Q: How does a binder grip a site where acidic and basic side chains lie among greasy ones? Burying a nonpolar patch helps, but burying a charge without a partner is costly. The target is a bacterial addiction module antidote protein of the HigA family, and the binder is a nanobody, numbered sequentially along its chain.

Target: MAQLPPITPGELLSEEFLEPMGITPYRLAKEIGVPLTRIGAILKQGRSITADTDLRLCRFFGLSEGYWLRAQALHDLVVQRRQIADQLERIHPHQPATV

Starting nanobody: QVQLVESGGGLVQPGRSLRLSCAASGYTGGIPIMAWYRQAPGKQRELVASIFFRGSTYYADSVKGRFTISRDNGKNTVYLQMNSLKPEDTAVYYCNVDFGAYWGQGTQVTVSS

In silico complex, binder last:
């Protein structure tokens, strides 16, 4: 059984927000004051979410600031962890003096 | 201030079930995503399951078919139904809101004969 990849910010935006709400990428771009090409790149090409875009999307959808940046970070960490798991096992955690 | 209160952990025998609950308070509006992570001794904290406001879910491969995440949006509460528990499920389970923004204190789940 193939393991499903973690959701990207673009997939999240499309599947959990735009499609259920009936909001087109064109309307979204107008409402948050960004070029349509930015929205298109996020949706189709997996373009990274910037702080500027996060704040605008969060304002429009009523989300806690950083929502999209945190989703992006989670996706990237899960993907990278799968790729470098063996290398991470060779790194020994630093023990704090007061732990 | 956002607070997460977890419950439902405990010691159980292999093959048994537990249901974890996590109630969120102090969050304004609907919570976009709620999740369960777990951390076994000497291992990294890992995502177990997540659920979005509209019900879309994700599961780690190790728990697919055995664990079910659900939420009650009216109560801002997320649940993890853990069936067919195995010793490798032993860990501290953490409730998480907003992709790591807010965390509970954790609840211990121990699966041992």
């Amino acid at each position: 059984m193939a393991q499903l990849p973690p959701i990207t910010p673009g997939e999240l935006l499309s599947e959990e927000f735009l499609e259920p709400m009936g909001i087109t990428p064109y309307r979204l771009a107008k409402e948050i004051g960004v070029p349509l090409t930015r929205i298109g790149a996020i949706l189709k090409q997996g373009r990274s979410i910037t702080a500027d875009t996060d704040l605008r999307l969060c304002r429009f959808f009523g989300l806690s600031e950083g929502y999209w940046l945190r989703a992006q970070a989670l996706h990237d960490l899960v993907v990278q962890r799968r790729q470098i798991a063996d290398q991470l096992e060779r790194i020994h955690p630093h023990q704090p003096a007061t732990v | 201030q956002v607070q997460l209160v977890e419950s439902g952990g405990g010691l159980v025998q292999p093959g048994r079930s537990l249901r974890l609950s996590c109630a969120a308070s102090g969050y304004t509006g609907g919570i976009p995503i709620m999740a369960w992570y777990r951390q076994a001794p000497g291992k990294q904290r890992e995502l177990v399951a997540s659920i979005f406001f509209r019900g879309s879910t994700y599961y780690a491969d190790s728990v697919k078919g055995r664990f079910t995440i659900s939420r009650d949006n009216g109560k801002n509460t997320v649940y993890l139904q853990m069936n067919s528990l195995k010793p490798e499920d032993t860990a501290v389970y953490y409730c998480n809101v907003d992709f790591g923004a807010y965390w509970g204190q954790g609840t211990q789940v121990t699966v041992s004969s």

A: It has to match shape and charge together. Every structure and binding effect here is computed rather than measured, however plausible it sounds.

Q: Would G29R/I33T/F53G be worth keeping for binding?

A: Yes, predicted binding improves. The starting nanobody has no reliable placement, whereas this design settles onto the target. In CDR1, R29 rests against target G62 and T33 hydrogen-bonds to target Y67; in CDR2, the G53 backbone bonds to target E16. No replacement can take sole credit. This becomes the incumbent, the design that is built on until another beats it.

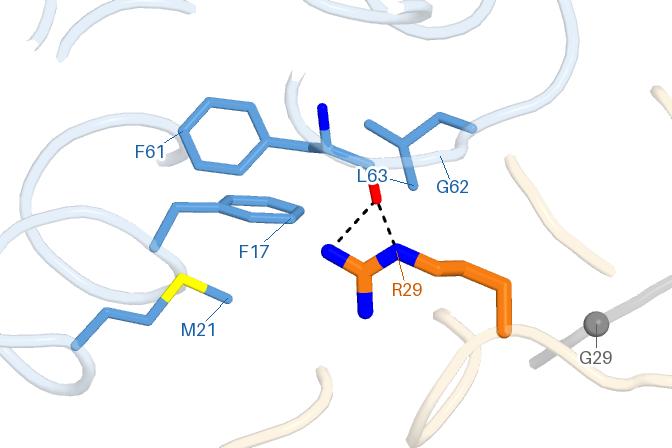
G29R near target F17, G62 and L63, with the old residue gray, the new one orange and the target's residues blue. In every panel, a dashed line is a polar contact in that particular model; the discussion ignores those that don't recur across predictions.

Q: Does A101E loosen the binder's hold?

A: No, the modelled hold is about the same. In CDR3, A101 only grazes target S64 and R70, while glutamate hydrogen-bonds to the former and forms a salt bridge with the latter. Binder T33 loses its bond to target Y67, and binder F52 its packing against target E16, which may cancel the gain. Alanine stays.

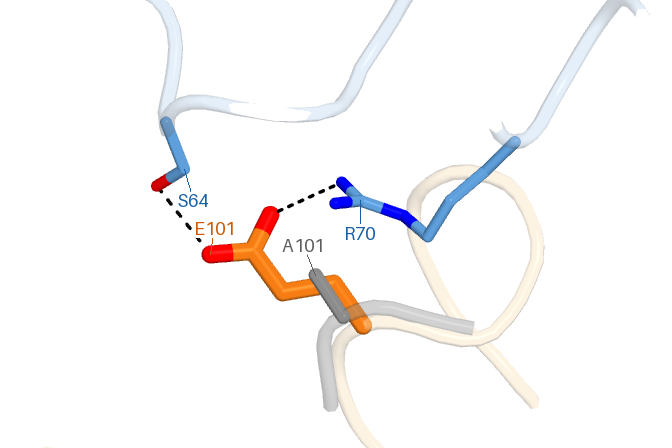
A101E beside target S64 and R70.

Q: How does R29F look for binding?

A: Unremarkable, with little predicted change. The ring extends arginine's contact with target G62 to L63 and S64, but binder F99 loses its backbone hydrogen bond to target R70. The incumbent keeps R29.

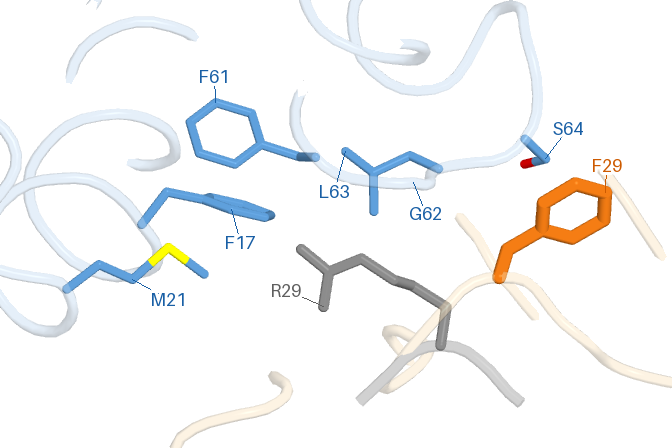
R29F beside target G62, L63 and S64.

Q: Would R29D/Y58F/F99K be worth adopting?

A: No, predicted binding falls sharply, and no dependable pose remains. Y58F removes the hydroxyl that bonds to target R82, and R29D reverses the charge beside target G62. F99K puts a charge where the ring nestles among target L12, Y67, R70, A71 and L74. Any of these could contribute.

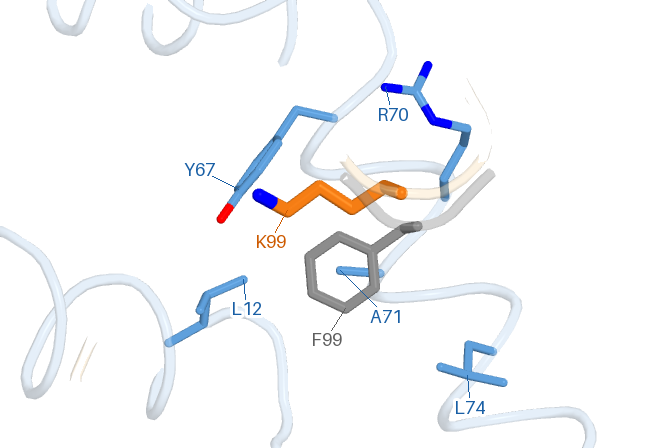
F99K laid onto the earlier pose, with target L12, Y67, R70, A71 and L74.

Q: Does R54L/F99M/G100Y weaken the hold?

A: Yes, greatly, in the prediction. The incumbent's R54 lies against target E16 and P20, its F99 occupies the largely nonpolar patch, and its G100 brushes target R70. Losing a positive charge near an acid, losing the ring or adding bulk might each hurt, but the new placement is too uncertain to tell.

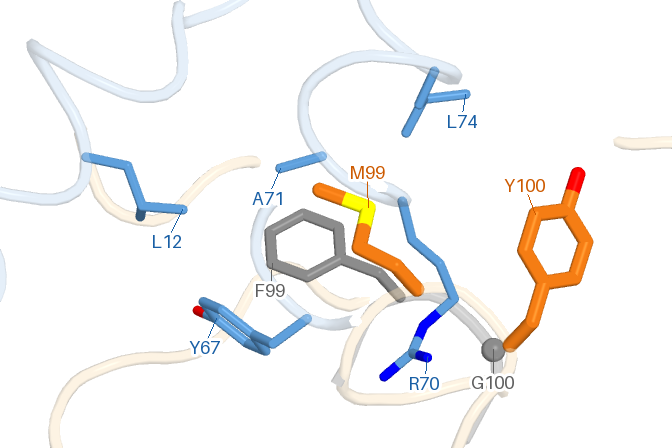
F99M/G100Y near target L12, Y67, R70 and L74.

Q: How does G100F look by itself?

A: Poor; computed binding deteriorates. Glycine's light touch on target R70 gives way to a complex with no settled arrangement. Since the tyrosine design also suffers, this position may lack room for a ring or need glycine's flexibility.

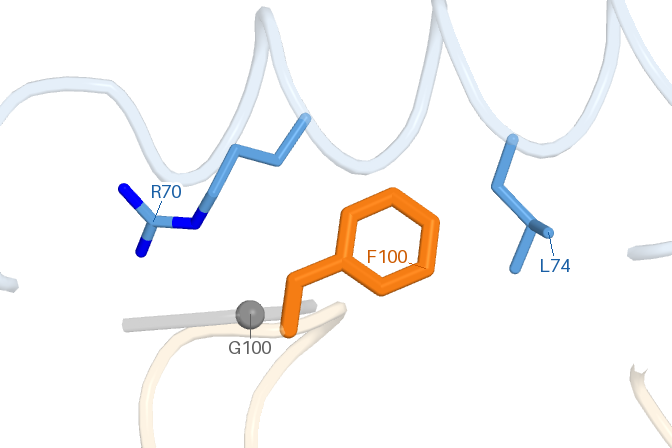
G100F beside target R70 and L74.

Q: If D98L were adopted, would it help?

A: No, expected binding declines steeply. Binder D98 leans on target Y67 and bonds through its backbone to target R70; with leucine, the binder finds no convincing position. Leucine has the same backbone groups, so aspartate's size or charge probably matters.

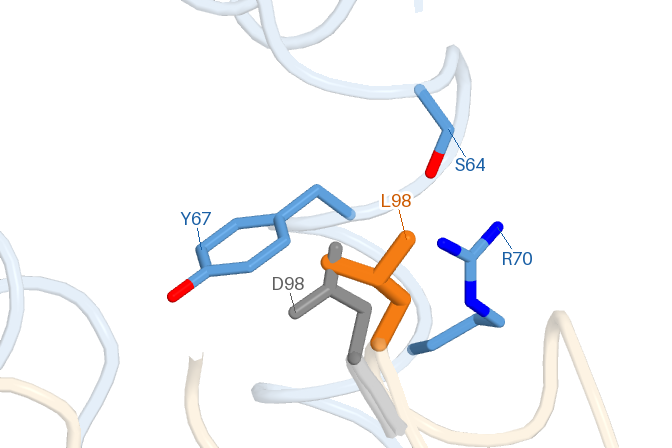
D98L overlaid on the earlier pose, with target S64, Y67 and R70.

Q: Does R29F/T33V/F99G reduce the grip?

A: Yes, the predicted grip weakens, and the placement becomes doubtful. R29F alone changes little, which points toward the other replacements. Valine lacks threonine's hydroxyl for bonding to target Y67, and glycine leaves nothing to cover the patch around target L12, A71 and L74.

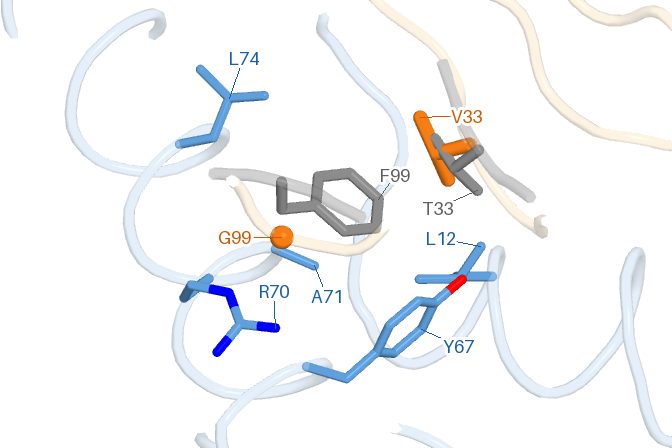
T33V/F99G laid onto the earlier pose, with target L12, Y67, R70, A71 and L74.

Q: How does T33S/R54K/D98M look?

A: Very poor; predicted binding is far weaker, with no trustworthy pose. Binder T33 and D98 both meet target Y67 in the incumbent, and binder R54 meets target E16 and P20. Serine keeps a hydroxyl and lysine a positive charge, so D98M is the natural suspect given the leucine result, though it is not isolated.

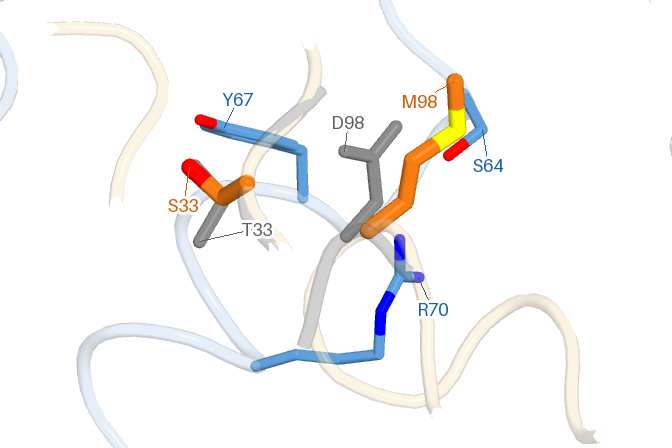
T33S/D98M overlaid on the earlier pose, with target S64, Y67 and R70.

Q: Would S56R be worth keeping?

A: Yes, modelled binding improves greatly. In CDR2, serine merely skims target E16. Arginine forms salt bridges with target E11 and E15, lies against I7 and hydrogen-bonds to the backbone of P5. Its length and positive charge appear to suit this acidic helix face. This design becomes the incumbent.

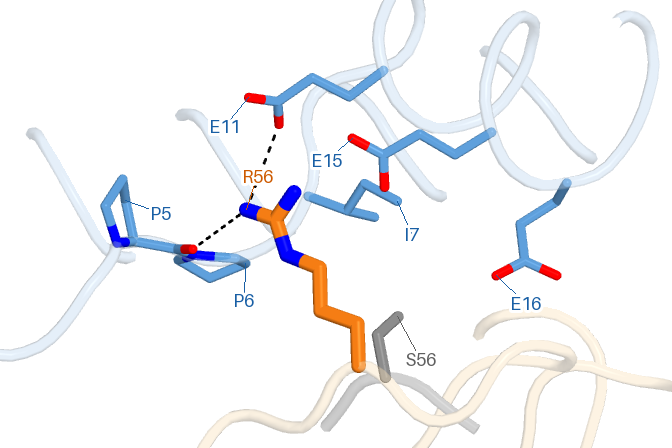
S56R among target P5, I7, E11, E15 and E16.

Q: Does T33L/R56Y/Y58S loosen the hold?

A: Yes, the computed hold is much weaker, and the pose is uncertain. Tyrosine cannot replace binder R56's salt bridges, while Y58S strips a ring from target Q3, P5, P6 and V78. Leucine adds bulk where binder T33 now just grazes target L12 and Y67. Their shares of the loss cannot be separated.

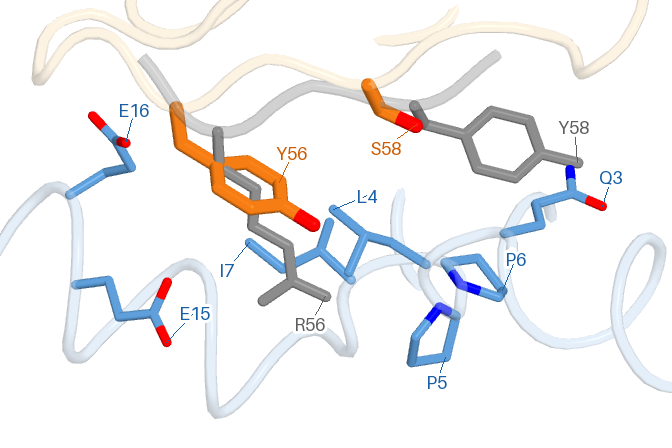
R56Y/Y58S near target Q3, P5, P6, I7 and E15.

Q: How does D98W look for binding?

A: Poor; predicted binding drops. Tryptophan keeps aspartate's contact with target Y67 and its backbone bond to R70, so the local contacts don't explain it. Farther away, binder F52 gains contact with target P6, but binder R56 loses its salt bridge to target E15.

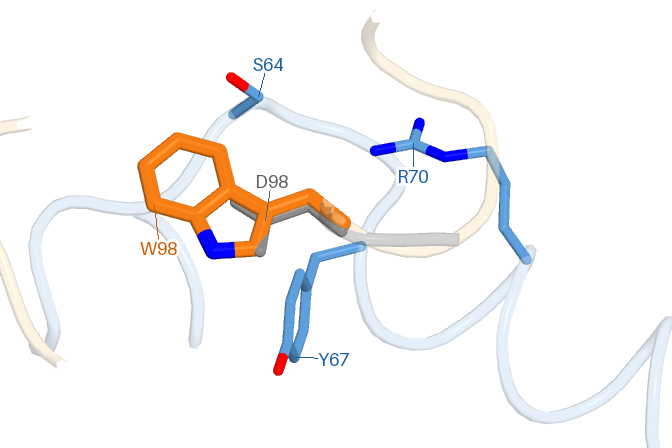
D98W beside target S64, Y67 and R70.

Q: If R29F/R56S/Y58I were adopted, would it help?

A: No, expected binding declines. Binder position 29 shifts from target G62 to L63, and S56 makes no lasting contact in place of arginine's salt bridges. Isoleucine touches target P6 and L74 but gives up tyrosine's wider packing and its bond to R82. The lost polar contacts plausibly account for the decline.

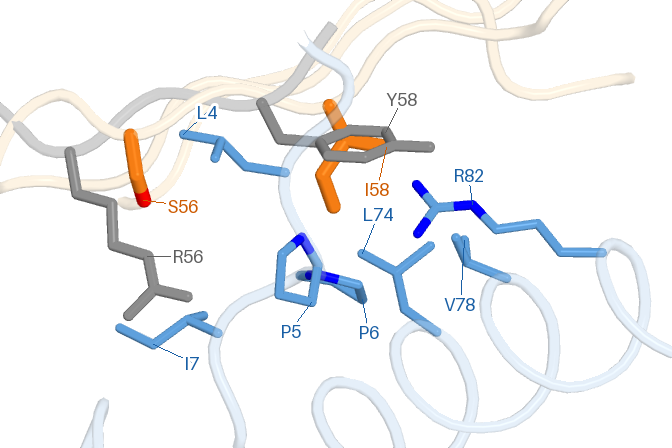
R56S/Y58I near target P5, P6, L74, V78 and R82.

Q: Does F99E reduce the hold?

A: Yes, the modelled hold is reduced. Glutamate still meets target Y67 and A71 and bonds through its backbone to R70, but loses the ring's packing against L12 and L74. Binder Y58 also loses its bond to target R82. Despite target R70 nearby, this patch seems to prefer nonpolar bulk to an opposite charge.

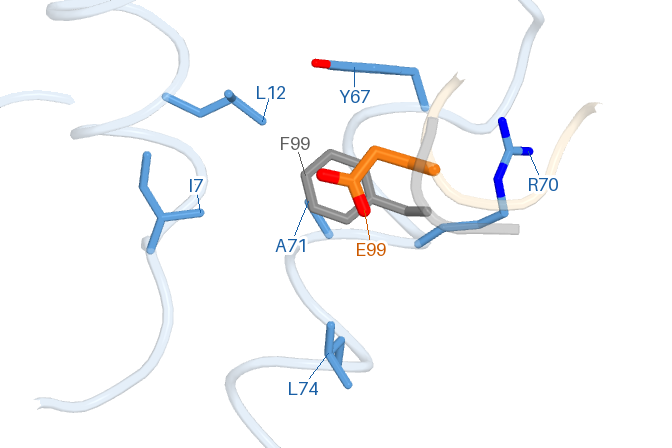
F99E among target L12, Y67, R70, A71 and L74.

Q: How does R54G/R56S/A101L look?

A: Very poor; computed binding deteriorates sharply. Glycine keeps the backbone bond to target E16 but loses arginine's packing against E16 and P20. Serine offers a hydrogen bond to target E16 instead of salt bridges to E11 and E15. Leucine's closer contact with target R70 apparently cannot offset removing both positive charges from the acidic face.

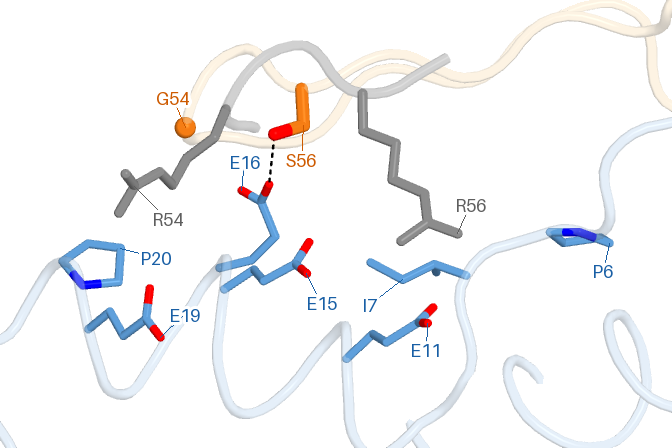
R54G/R56S near target E11, E15, E16, E19 and P20.

Q: Would I31M be worth keeping?

A: Yes, predicted binding improves greatly. In CDR1, isoleucine has no consistent target contact and methionine only brushes target E16, too little to explain the gain. The effect may be indirect: binder R29, F52 and R54 gain packing against target L63, P6 and E15, respectively, while binder L47 leaves target L74 and binder R54 lets go of target E16. This design becomes the incumbent.

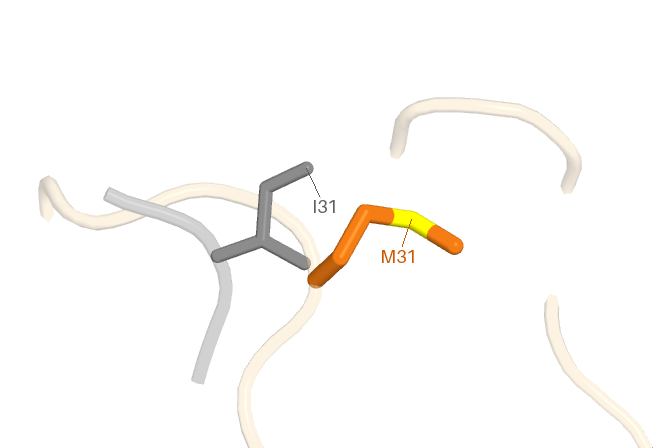
I31M, with no target residue close enough to be drawn.

Q: Which design comes out best overall?

A: The one carrying G29R/I31M/I33T/F53G/S56R, which has a confidently modelled interface and is predicted to bind far better than the start.

Final nanobody: QVQLVESGGGLVQPGRSLRLSCAASGYTRGMPTMAWYRQAPGKQRELVASIFGRGRTYYADSVKGRFTISRDNGKNTVYLQMNSLKPEDTAVYYCNVDFGAYWGQGTQVTVSS

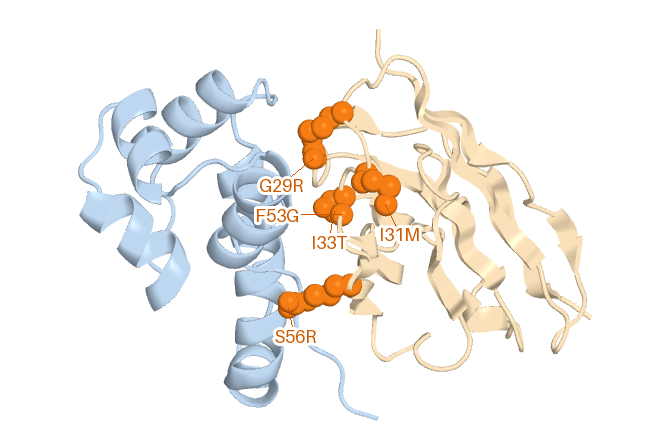
The whole final complex, with the target pale blue, the binder pale orange and side chains that differ from the start as orange spheres.

Q: What does this target want from a binder?

A: The predictions favor long, positive side chains facing its acidic helix: in the final design, binder R54 pairs with target E19 and binder R56 with target E11. They also favor rings on the nonpolar surfaces, with binder F99 covering target I7, L12, Y67, A71 and L74, and binder Y58 lying against target P5, P6 and V78 while bonding to R82.

Elsewhere on the binder, they favor aspartate at 98, glycine at 100 and methionine at 31, the last perhaps for how it settles the loops. R29, T33 and G53 are supported as a group, though 29 also accepts phenylalanine. They argue against a charge at 99, large nonpolar residues at 98 or 100, and giving up the arginine at 56. An added salt bridge or wider packing need not raise predicted affinity when contacts are lost elsewhere.